User: The target is protein NATD1 from Polypteridae.

Target sequence: MAQAAHINLLELSCPVKVEHDRKRRQFTVRLNGSHDHAVLLYEYIGKKMVDLQHTEVPDAYRGRGIAKHLAKAAMDFVVEEDLKAHLTCWYIQKFVKENPQPQYLERILH

Starting antibody Fv: VH: QVQLVQSGAEVKKPGSSVKVSCKASGGTSNNYYISWVRQAPGQGLEWMGRILPIYDYTNYAQKFQGRVTITADKSTSTAYMELSSLRSEDTAVYYCARSPFGGLNPYKPFDYWGQGTLVTVSS VL: DIQMTQSPSSVSASVGDRVTITCRASQGILAFLAWYQQTPGKAPKLLIYAASKLASGVPSRFSGSGSGTDFTLTISSLQPEDFATYYCQQSLSLPFTFGPGTKVDIK

Computed backbone of the complex, before any changes:
């Protein structure tokens, strides 16, 4: 019974590490090689306000939950840094609708 | 129809300042970025900075930090660029250009440009 | 800063020719690349954004391709109104930066 609570082997064999480049205002996941990156882009639009602008995952790597990991990292950052967020990116809008955590919802600008 | 109309050409002496205006019409100009891009005679294009008028938020290229001030008047849909301590090297055509904010175009291309304002700095 | 280069710096071509212009970024910029056309005495005009998407009203003889660091603009059959200077521009990171331009002249 305890074995059924383990994550599947595919998730273990393909770990998704989200890096936060604060200088470039990007969350990234390194894929195969230096040109194979998934990214979520944001910009400051005020001292405590960001615009979460775009999520891009190369076609060959879609279907692995990479965009979801990027969106989660971005929303967690917004919460942790006490920010407000404008959601330009349609994928992040979708992520928040599917994961309507109160701490996320209270941070969203309209 | 979106249109950006800039103020007229100016002749300035070294050490003075210039303020160029950019009036937007035919759209929701306060929720777009307004960038300033200059072009010296026979040269390429150089991004100077931008403002997002809805949030009054600015970004400047490091090269111009301390000399450029970009502002906006939301009530008149007009952005301004002021460049101080002018030198002969500042002789250029200055363009304003719009890019999307909050739309479906995350690539933020400069989709509309003003006609340009020639600023000549001569002693 | 992300540096943009273009090749060639100029090209002489005839009406009907296929013209290819390349642009290279010093760092990966994904598809955050736009192409602009500028005729003498006029403001730049957006041709291509997102590396490959045609801006509104731009003729289909213009096309763009590439991602990462290497990009191309192609004019499949050059027309008289296409003699101009072409600039690439990255929009991934501030400061936004332009390539030095490629002048397309009549042969």
């Amino acid at each position: 019974m305890a074995q059924a609570a383990h994550i599947n082997l595919l998730e273990l064999s393909c770990p998704v590490k989200v890096e936060h480049d604060r200088k470039r205002r990007q969350f990234t996941v390194r894929l195969n090689g230096s040109h194979d990156h998934a990214v979520l882009l944001y910009e400051y639009i005020g001292k405590k306000m960001v615009d979460l602008q775009h999520t891009e995952v190369p076609d060959a790597y879609r279907g692995r939950g990479i965009a979801k990991h990027l969106a989660k990292a971005a929303m967690d950052f917004v919460v942790e840094e006490d920010l407000k967020a404008h959601l330009t990116c349609w994928y992040i809008q979708k992520f928040v609708k599917e994961n309507p955590q109160p701490q996320y919802l209270e941070r969203i600008l309209h | 129809q979106v249109q950006l109309v800039q103020s007229g050409a100016e002749v300035k002496k070294p050490g003075s300042s210039v303020k160029v205006s950019c009036k937007a019409s035919g759209g929701t100009s306060n929720n777009y970025y307004i960038s300033w891009v200059r072009q010296a005679p026979g040269q390429g294009l150089e991004w100077m900075g931008r403002i997002l008028p809805i949030y009054d938020y600015t970004n400047y290229a490091q090269k111009f930090q301390g000399r450029v001030t970009i502002t906006a008047d939301k009530s008149t849909s007009t952005a301004y660029m002021e460049l101080s301590s002018l030198r002969s090297e500042d002789t250029a055509v200055y363009y304003c250009a719009r890019s999307p904010f909050g739309g479906l175009n995350p690539y933020k291309p400069f989709d509309y440009w003003g006609q340009g304002t020639l600023v000549t700095v001569s002693s | 800063d992300i540096q943009m280069t273009q090749s060639p710096s100029s090209v002489s071509a005839s009406v009907g020719d296929r013209v290819t212009i390349t642009c290279r970024a010093s760092q990966g910029i994904l598809a955050f690349l736009a192409w602009y056309q500028q005729t003498p005495g006029k403001a730049p005009k957006l041709l291509i954004y997102a590396a490959s998407k045609l801006a509104s009203g731009v003729p289909s003889r213009f096309s763009g391709s590439g991602s990462g660091t290497d990009f191309t603009l192609t004019i499949s059959s050059l027309q008289p109104e296409d003699f101009a200077t072409y600039y690439c521009q990255q929009s991934l990171s501030l400061p936004f930066t332009f390539g030095p331009g490629t002048k397309v002249d009549i042969k």

All structures and outcomes here come from computation, not from experiment.

Numbering each chain sequentially, imagine a variant that differs from the start only by light Ala31Ser. How does its affinity compare?

Reply: Its predicted affinity is higher, and it becomes the running best. Neither alanine nor serine at this CDR-L1 position keeps a steady contact with the target, so the contacts don't explain the gain.

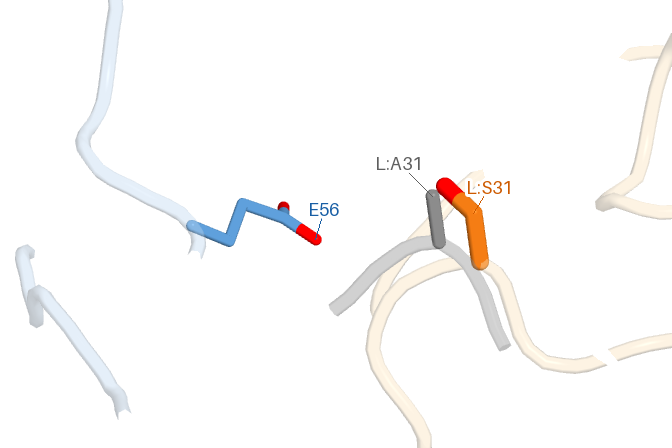
Light Ala31Ser is shown with target Glu56, with the old side chain gray, the new one orange and the target blue. Each close-up shows one of several predicted models, with close polar atoms joined by dashes; some don't hold up in repeat predictions, and the text doesn't count them.

User: Where does heavy Lys108Thr belong: stronger binder, weaker binder or no change?

Reply: It is predicted to be a far weaker binder, so lysine stays. This CDR-H3 lysine hydrogen-bonds to target Gln53, while threonine has no lasting partner, probably because it is too short to reach one.

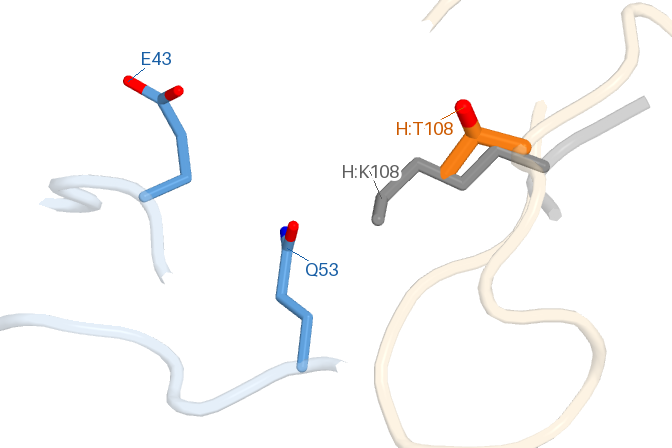
Heavy Lys108Thr is shown with target Glu43 and Gln53.

User: Does binding survive light Leu30Asp intact?

Reply: No, it is predicted to weaken, and the substitution is dropped. The CDR-L1 leucine grazes target Val39, Leu41 and Glu56, whereas aspartate brushes target Arg24 and Gln26. Light Leu92 gains a backbone hydrogen bond to target Arg25 but leaves target Leu41, and light Phe32 comes off target His54. The lost packing seems to outweigh the new polar contact.

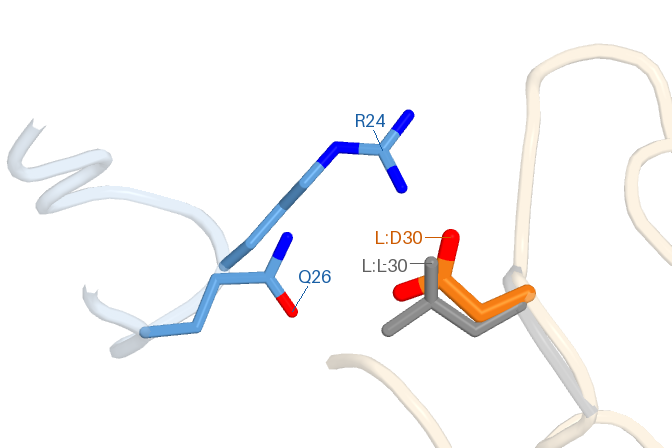
Light Leu30Asp is shown with target Arg24 and Gln26, the old binder laid onto the new pose.

User: How would heavy Phe101Leu change the interaction?

Reply: It is expected to weaken it greatly, so phenylalanine stays. The CDR-H3 ring rests against target Ile45, Asp51 and His86, and leucine holds none of them. Heavy Leu52 also loses target Ile45, and heavy Tyr57 loses target Gly46, although light Leu30 picks up target Glu56 and Pro58. A smaller hydrophobic side chain apparently cannot replace the broad ring.

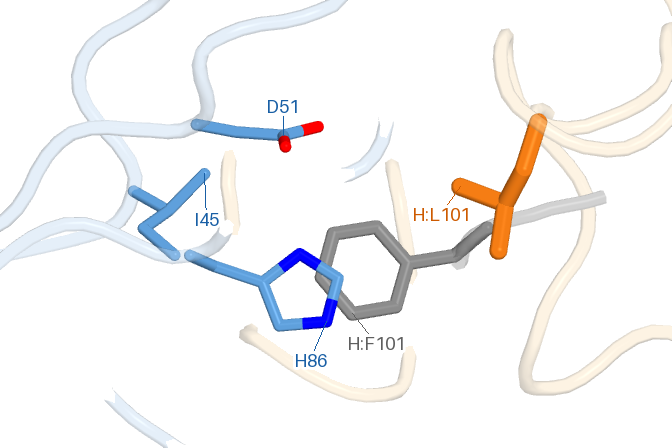
Heavy Phe101Leu is shown with target Ile45, Asp51 and His86.

User: Could light Lys53Arg cost the binder some of its grip?

Reply: No, the modelled grip tightens, and this variant becomes the running best. Neither residue at this CDR-L2 position steadily touches the target. In CDR-H3, however, heavy Leu104 now packs against target Trp90 and heavy Pro106 against target Gln53, so the benefit may be indirect.

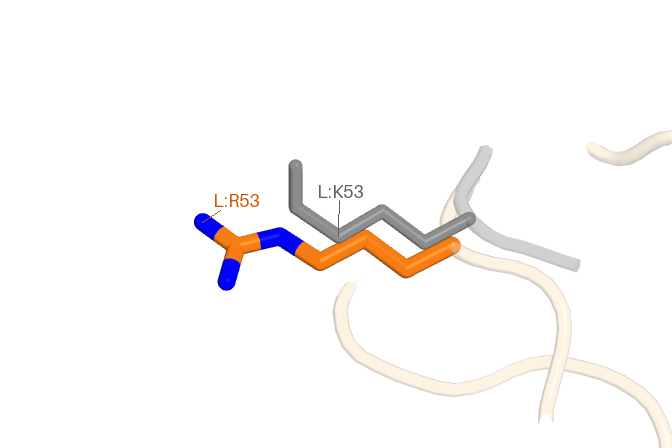
Light Lys53Arg is shown with no target residue close enough to draw.

User: Imagine the running best with only light Leu30Gly added. How does its affinity compare?

Reply: Its computed affinity is far lower, so leucine stays. In the running best, that leucine lies against target Leu41. Glycine removes the side chain and may loosen the loop, but the variant has no reliable pose in which to check this.

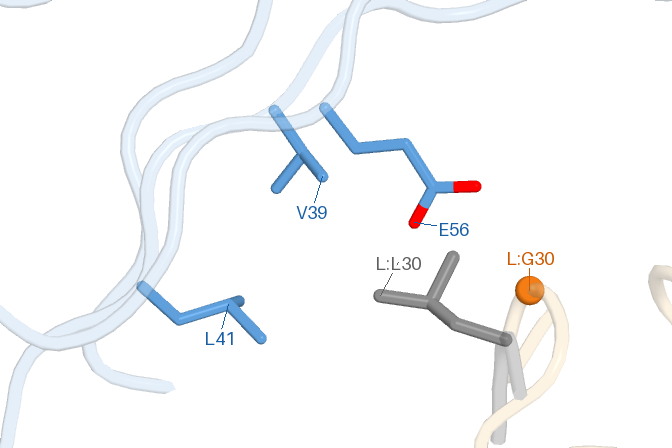
Light Leu30Gly is shown with target Val39, Leu41 and Glu56.

User: Is heavy Tyr57Ser a stronger binder, a weaker binder or no different?

Reply: It is a weaker binder by prediction and is not kept. The CDR-H2 tyrosine covers target Tyr44, Ile45 and Gly46, while serine hydrogen-bonds to the backbone of target Tyr44. The pose shifts, and heavy Leu52, Leu104 and Pro106 lose their packing with target Ile45, Trp90 and Gln53, respectively. Heavy Tyr107 and Lys108 gain hydrogen bonds to target Glu56 and Gln53, and light Leu30 meets target Val39, but these apparently fail to repay the lost surface.

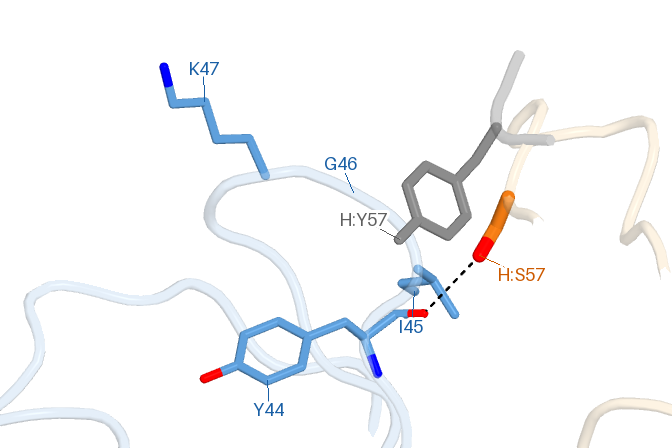
Heavy Tyr57Ser is shown with target Tyr44, Ile45, Gly46 and Lys47.

User: Does binding come through heavy Lys108Arg intact?

Reply: No, predicted binding weakens sharply, and lysine stays. In the running best, the lysine forms a salt bridge with target Glu43, and arginine forms one too. But the pose shifts, separating heavy Tyr57, Phe101 and Leu104 from target Gly46, His86 and Trp90, respectively, and bringing heavy Arg50 near the like charge of target Arg25. Heavy Tyr107 gains a hydrogen bond to target Glu56, and light Leu30 reaches target Val39. Charge alone seems insufficient, perhaps because arginine's bulkier tip fits poorly.

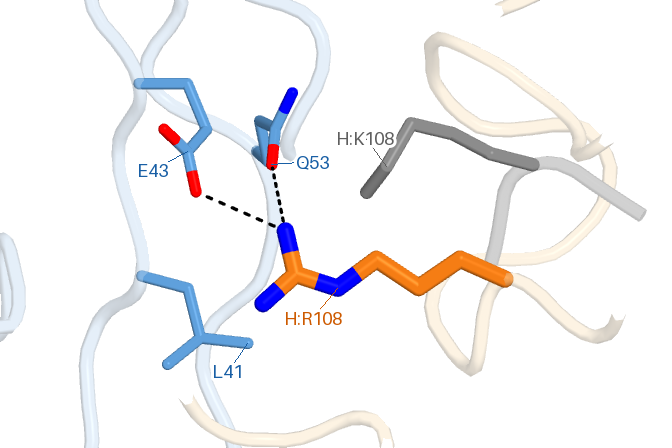
Heavy Lys108Arg is shown with target Leu41, Glu43 and Gln53.

User: What would heavy Tyr57Glu do to the interaction?

Reply: It is predicted to weaken it, so tyrosine stays. Where the ring lies across target Tyr44, Ile45 and Gly46, glutamate only skims target Arg25, Ile45 and Gly46. In the shifted pose, heavy Leu104 leaves target Trp90, and light Gln27 loses a hydrogen bond to target Arg24. Together with serine, this suggests that the patch prefers a broad ring to a small or charged side chain.

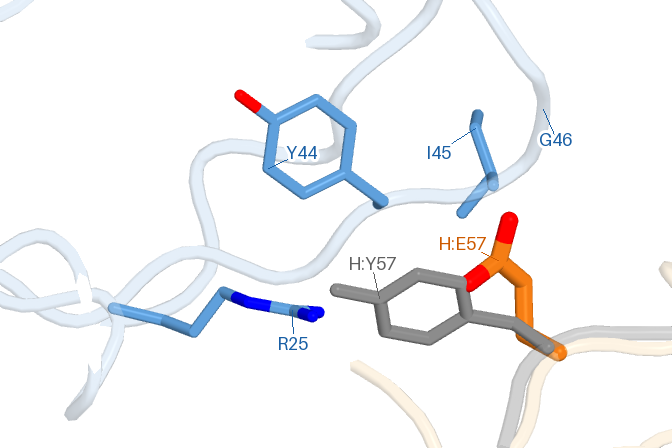
Heavy Tyr57Glu is shown with target Arg25, Tyr44, Ile45 and Gly46, the old binder laid onto the new pose.

User: Could heavy Pro106His loosen the binder's hold?

Reply: No, the predicted hold stays about as before, and the running best keeps proline. The CDR-H3 proline sits against target Gln53 and His54. Histidine packs against that same His54 and hydrogen-bonds to it, but the Gln53 packing goes, as does the contact between heavy Leu104 and target Trp90. The gain and losses plausibly cancel.

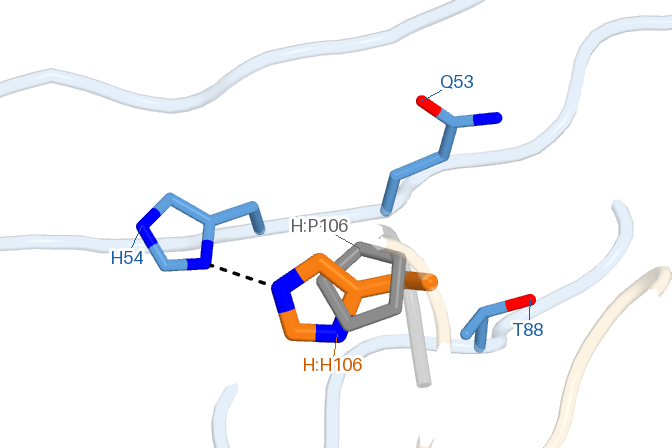
Heavy Pro106His is shown with target Gln53, His54 and Thr88.

User: Suppose a variant differs from the running best only by heavy Lys108Asn. How does its affinity compare?

Reply: Its predicted affinity is much lower, and it is set aside. Asparagine is short and neutral, so it cannot reproduce lysine's salt bridge with target Glu43. That is a likely contributor, though the variant's pose is too uncertain to assign contacts.

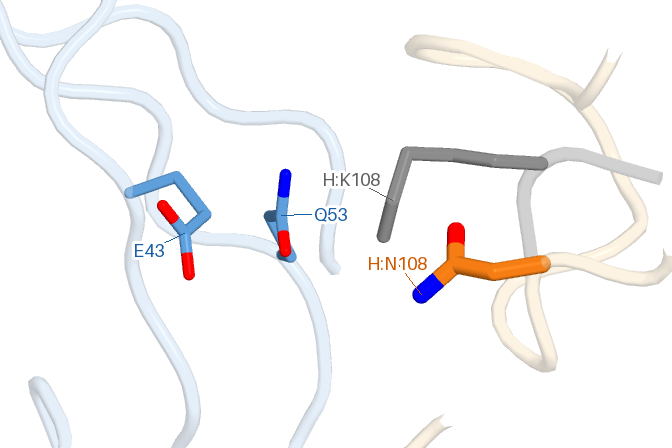
Heavy Lys108Asn is shown with target Glu43 and Gln53.

User: With light Arg53 now present, does heavy Phe101Leu sort as stronger, weaker or unchanged?

Reply: It sorts as far weaker in the predictions, so phenylalanine remains. The ring's packing with target Ile45, Asp51 and His86 gives way to a glancing contact with target Glu43. The binder takes a different pose, suggesting that the ring helps set its orientation.

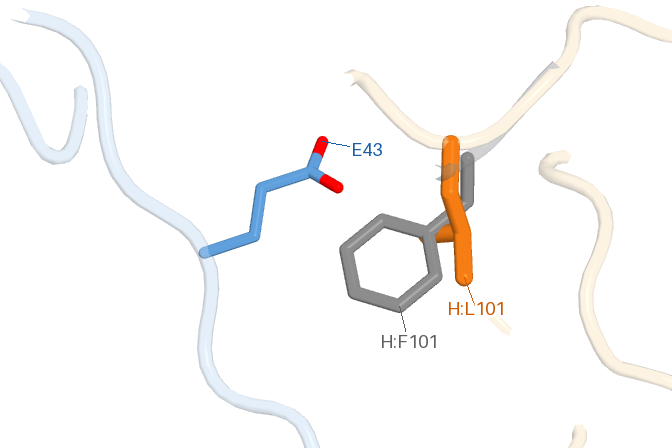
Heavy Phe101Leu is shown with target Glu43, the old binder laid onto the new pose.

User: Does binding survive heavy Lys108Tyr intact?

Reply: No, it is computed to weaken severely, and lysine stays. Tyrosine offers length but no positive charge to pair with target Glu43. No dependable pose emerges, so both the missing salt bridge and an ill-fitting ring remain only possible causes.

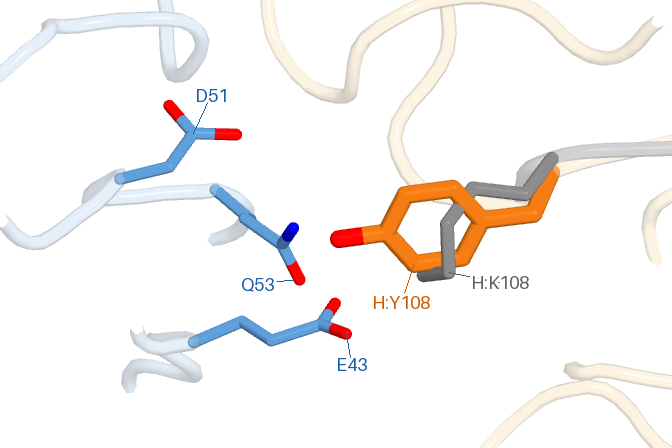
Heavy Lys108Tyr is shown with target Glu43, Asp51 and Gln53, the variant laid onto the earlier design's pose.

User: How would heavy Pro53Leu change the interaction?

Reply: It is expected to strengthen it, and this variant becomes the running best. Neither proline nor leucine makes a persistent target contact, so the contacts leave the gain unexplained. Replacing proline might let CDR-H2 settle better around heavy Leu52, Tyr55 and Tyr57, but that is conjecture.

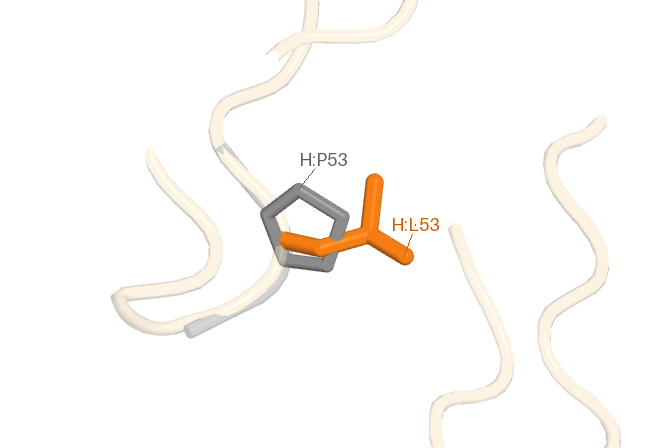
Heavy Pro53Leu is shown with no target residue close enough to draw.

User: With heavy Leu53 in place, could heavy Phe101Leu cost the binder some grip?

Reply: Yes, the modelled grip loosens greatly, and phenylalanine is retained. Leucine again gives up target Ile45, Asp51 and His86 and merely brushes target Glu43. As the pose shifts, light Leu30 gains target Val39, but heavy Leu104 and Pro106 come away from target Trp90 and Gln53. The ring appears to support the placement of the rest of CDR-H3.

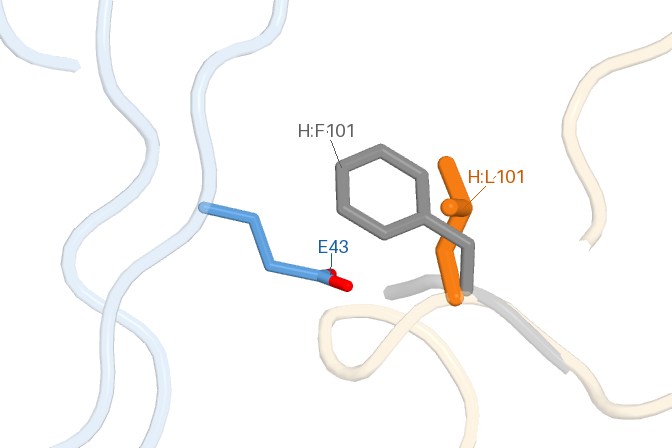
Heavy Phe101Leu is shown with target Glu43, the old binder laid onto the new pose.

User: Picture the running best with heavy Tyr33Lys as its only change. How does its affinity compare?

Reply: Its predicted affinity is far lower, so tyrosine stays. The CDR-H1 tyrosine only lightly touches target Glu43 and Ile45, and lysine forms a salt bridge with that glutamate. Yet the pose shifts: heavy Leu52 and Tyr57 lose target Ile45, heavy Tyr55 loses target Met49, and heavy Arg50 approaches the positive charge of target Arg25. Light Leu30 gains packing with target Val39, and light Leu92 a backbone hydrogen bond to target Gln26. The new bridge seems to come at the price of more valuable CDR-H2 packing.

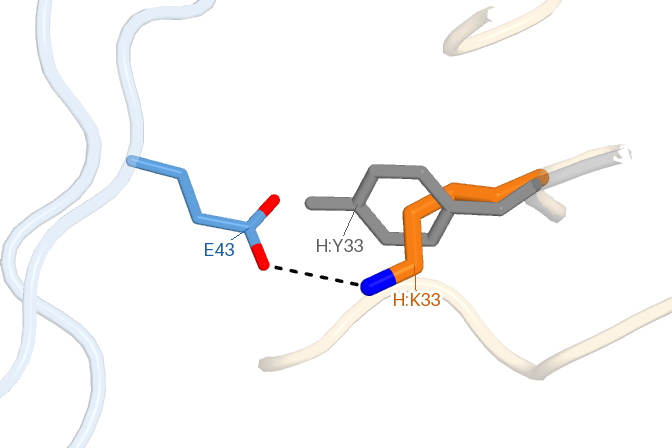
Heavy Tyr33Lys is shown with target Glu43, the old binder laid onto the new pose.

User: Which design is best overall, and what does this target want from a binder?

Reply: The best is light Ala31Ser + light Lys53Arg + heavy Pro53Leu. It is predicted to bind far better than the start, with a confidently modelled interface.

Its sequence: VH: QVQLVQSGAEVKKPGSSVKVSCKASGGTSNNYYISWVRQAPGQGLEWMGRILLIYDYTNYAQKFQGRVTITADKSTSTAYMELSSLRSEDTAVYYCARSPFGGLNPYKPFDYWGQGTLVTVSS VL: DIQMTQSPSSVSASVGDRVTITCRASQGILSFLAWYQQTPGKAPKLLIYAASRLASGVPSRFSGSGSGTDFTLTISSLQPEDFATYYCQQSLSLPFTFGPGTKVDIK

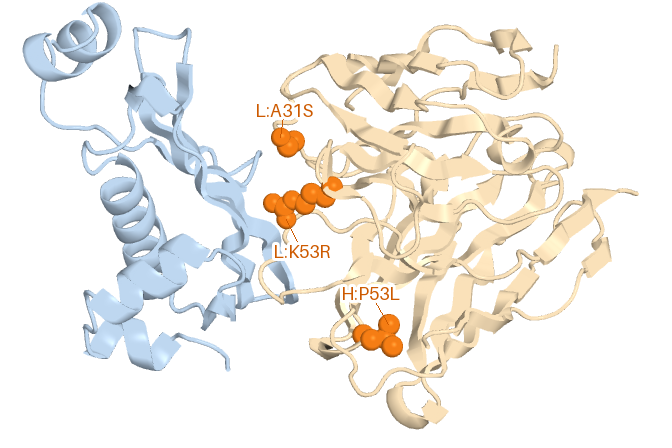
The whole final complex is shown with the target pale blue, the binder pale orange and the side chains that differ from the start as orange spheres.

The predictions favor hydrophobic and aromatic cover around target Ile45. Heavy Phe101 and Tyr57 do better than every replacement tried, with heavy Leu52 and Tyr55 completing the patch. Heavy Leu104 meets target Trp90, and heavy Pro106 meets target Gln53, His54 and Thr88, with histidine tolerated in its place. Light Phe32 and Leu92 cover target Leu41, and heavy Arg50 supplies a positive partner for target Glu43. Of these binder positions, only heavy 57, 101 and 106 are tested by substitution.

The predictions also favor lysine specifically at heavy 108, leucine at light 30 and tyrosine at heavy 33, although none is among the final model's main contacts. They disfavor removing the central rings, trading packing for a hydrogen bond or salt bridge, and assuming that a side chain of the same charge will fit. The predicted gains all come from loop positions with no steady target contact, leaving the contacting side chains as they are.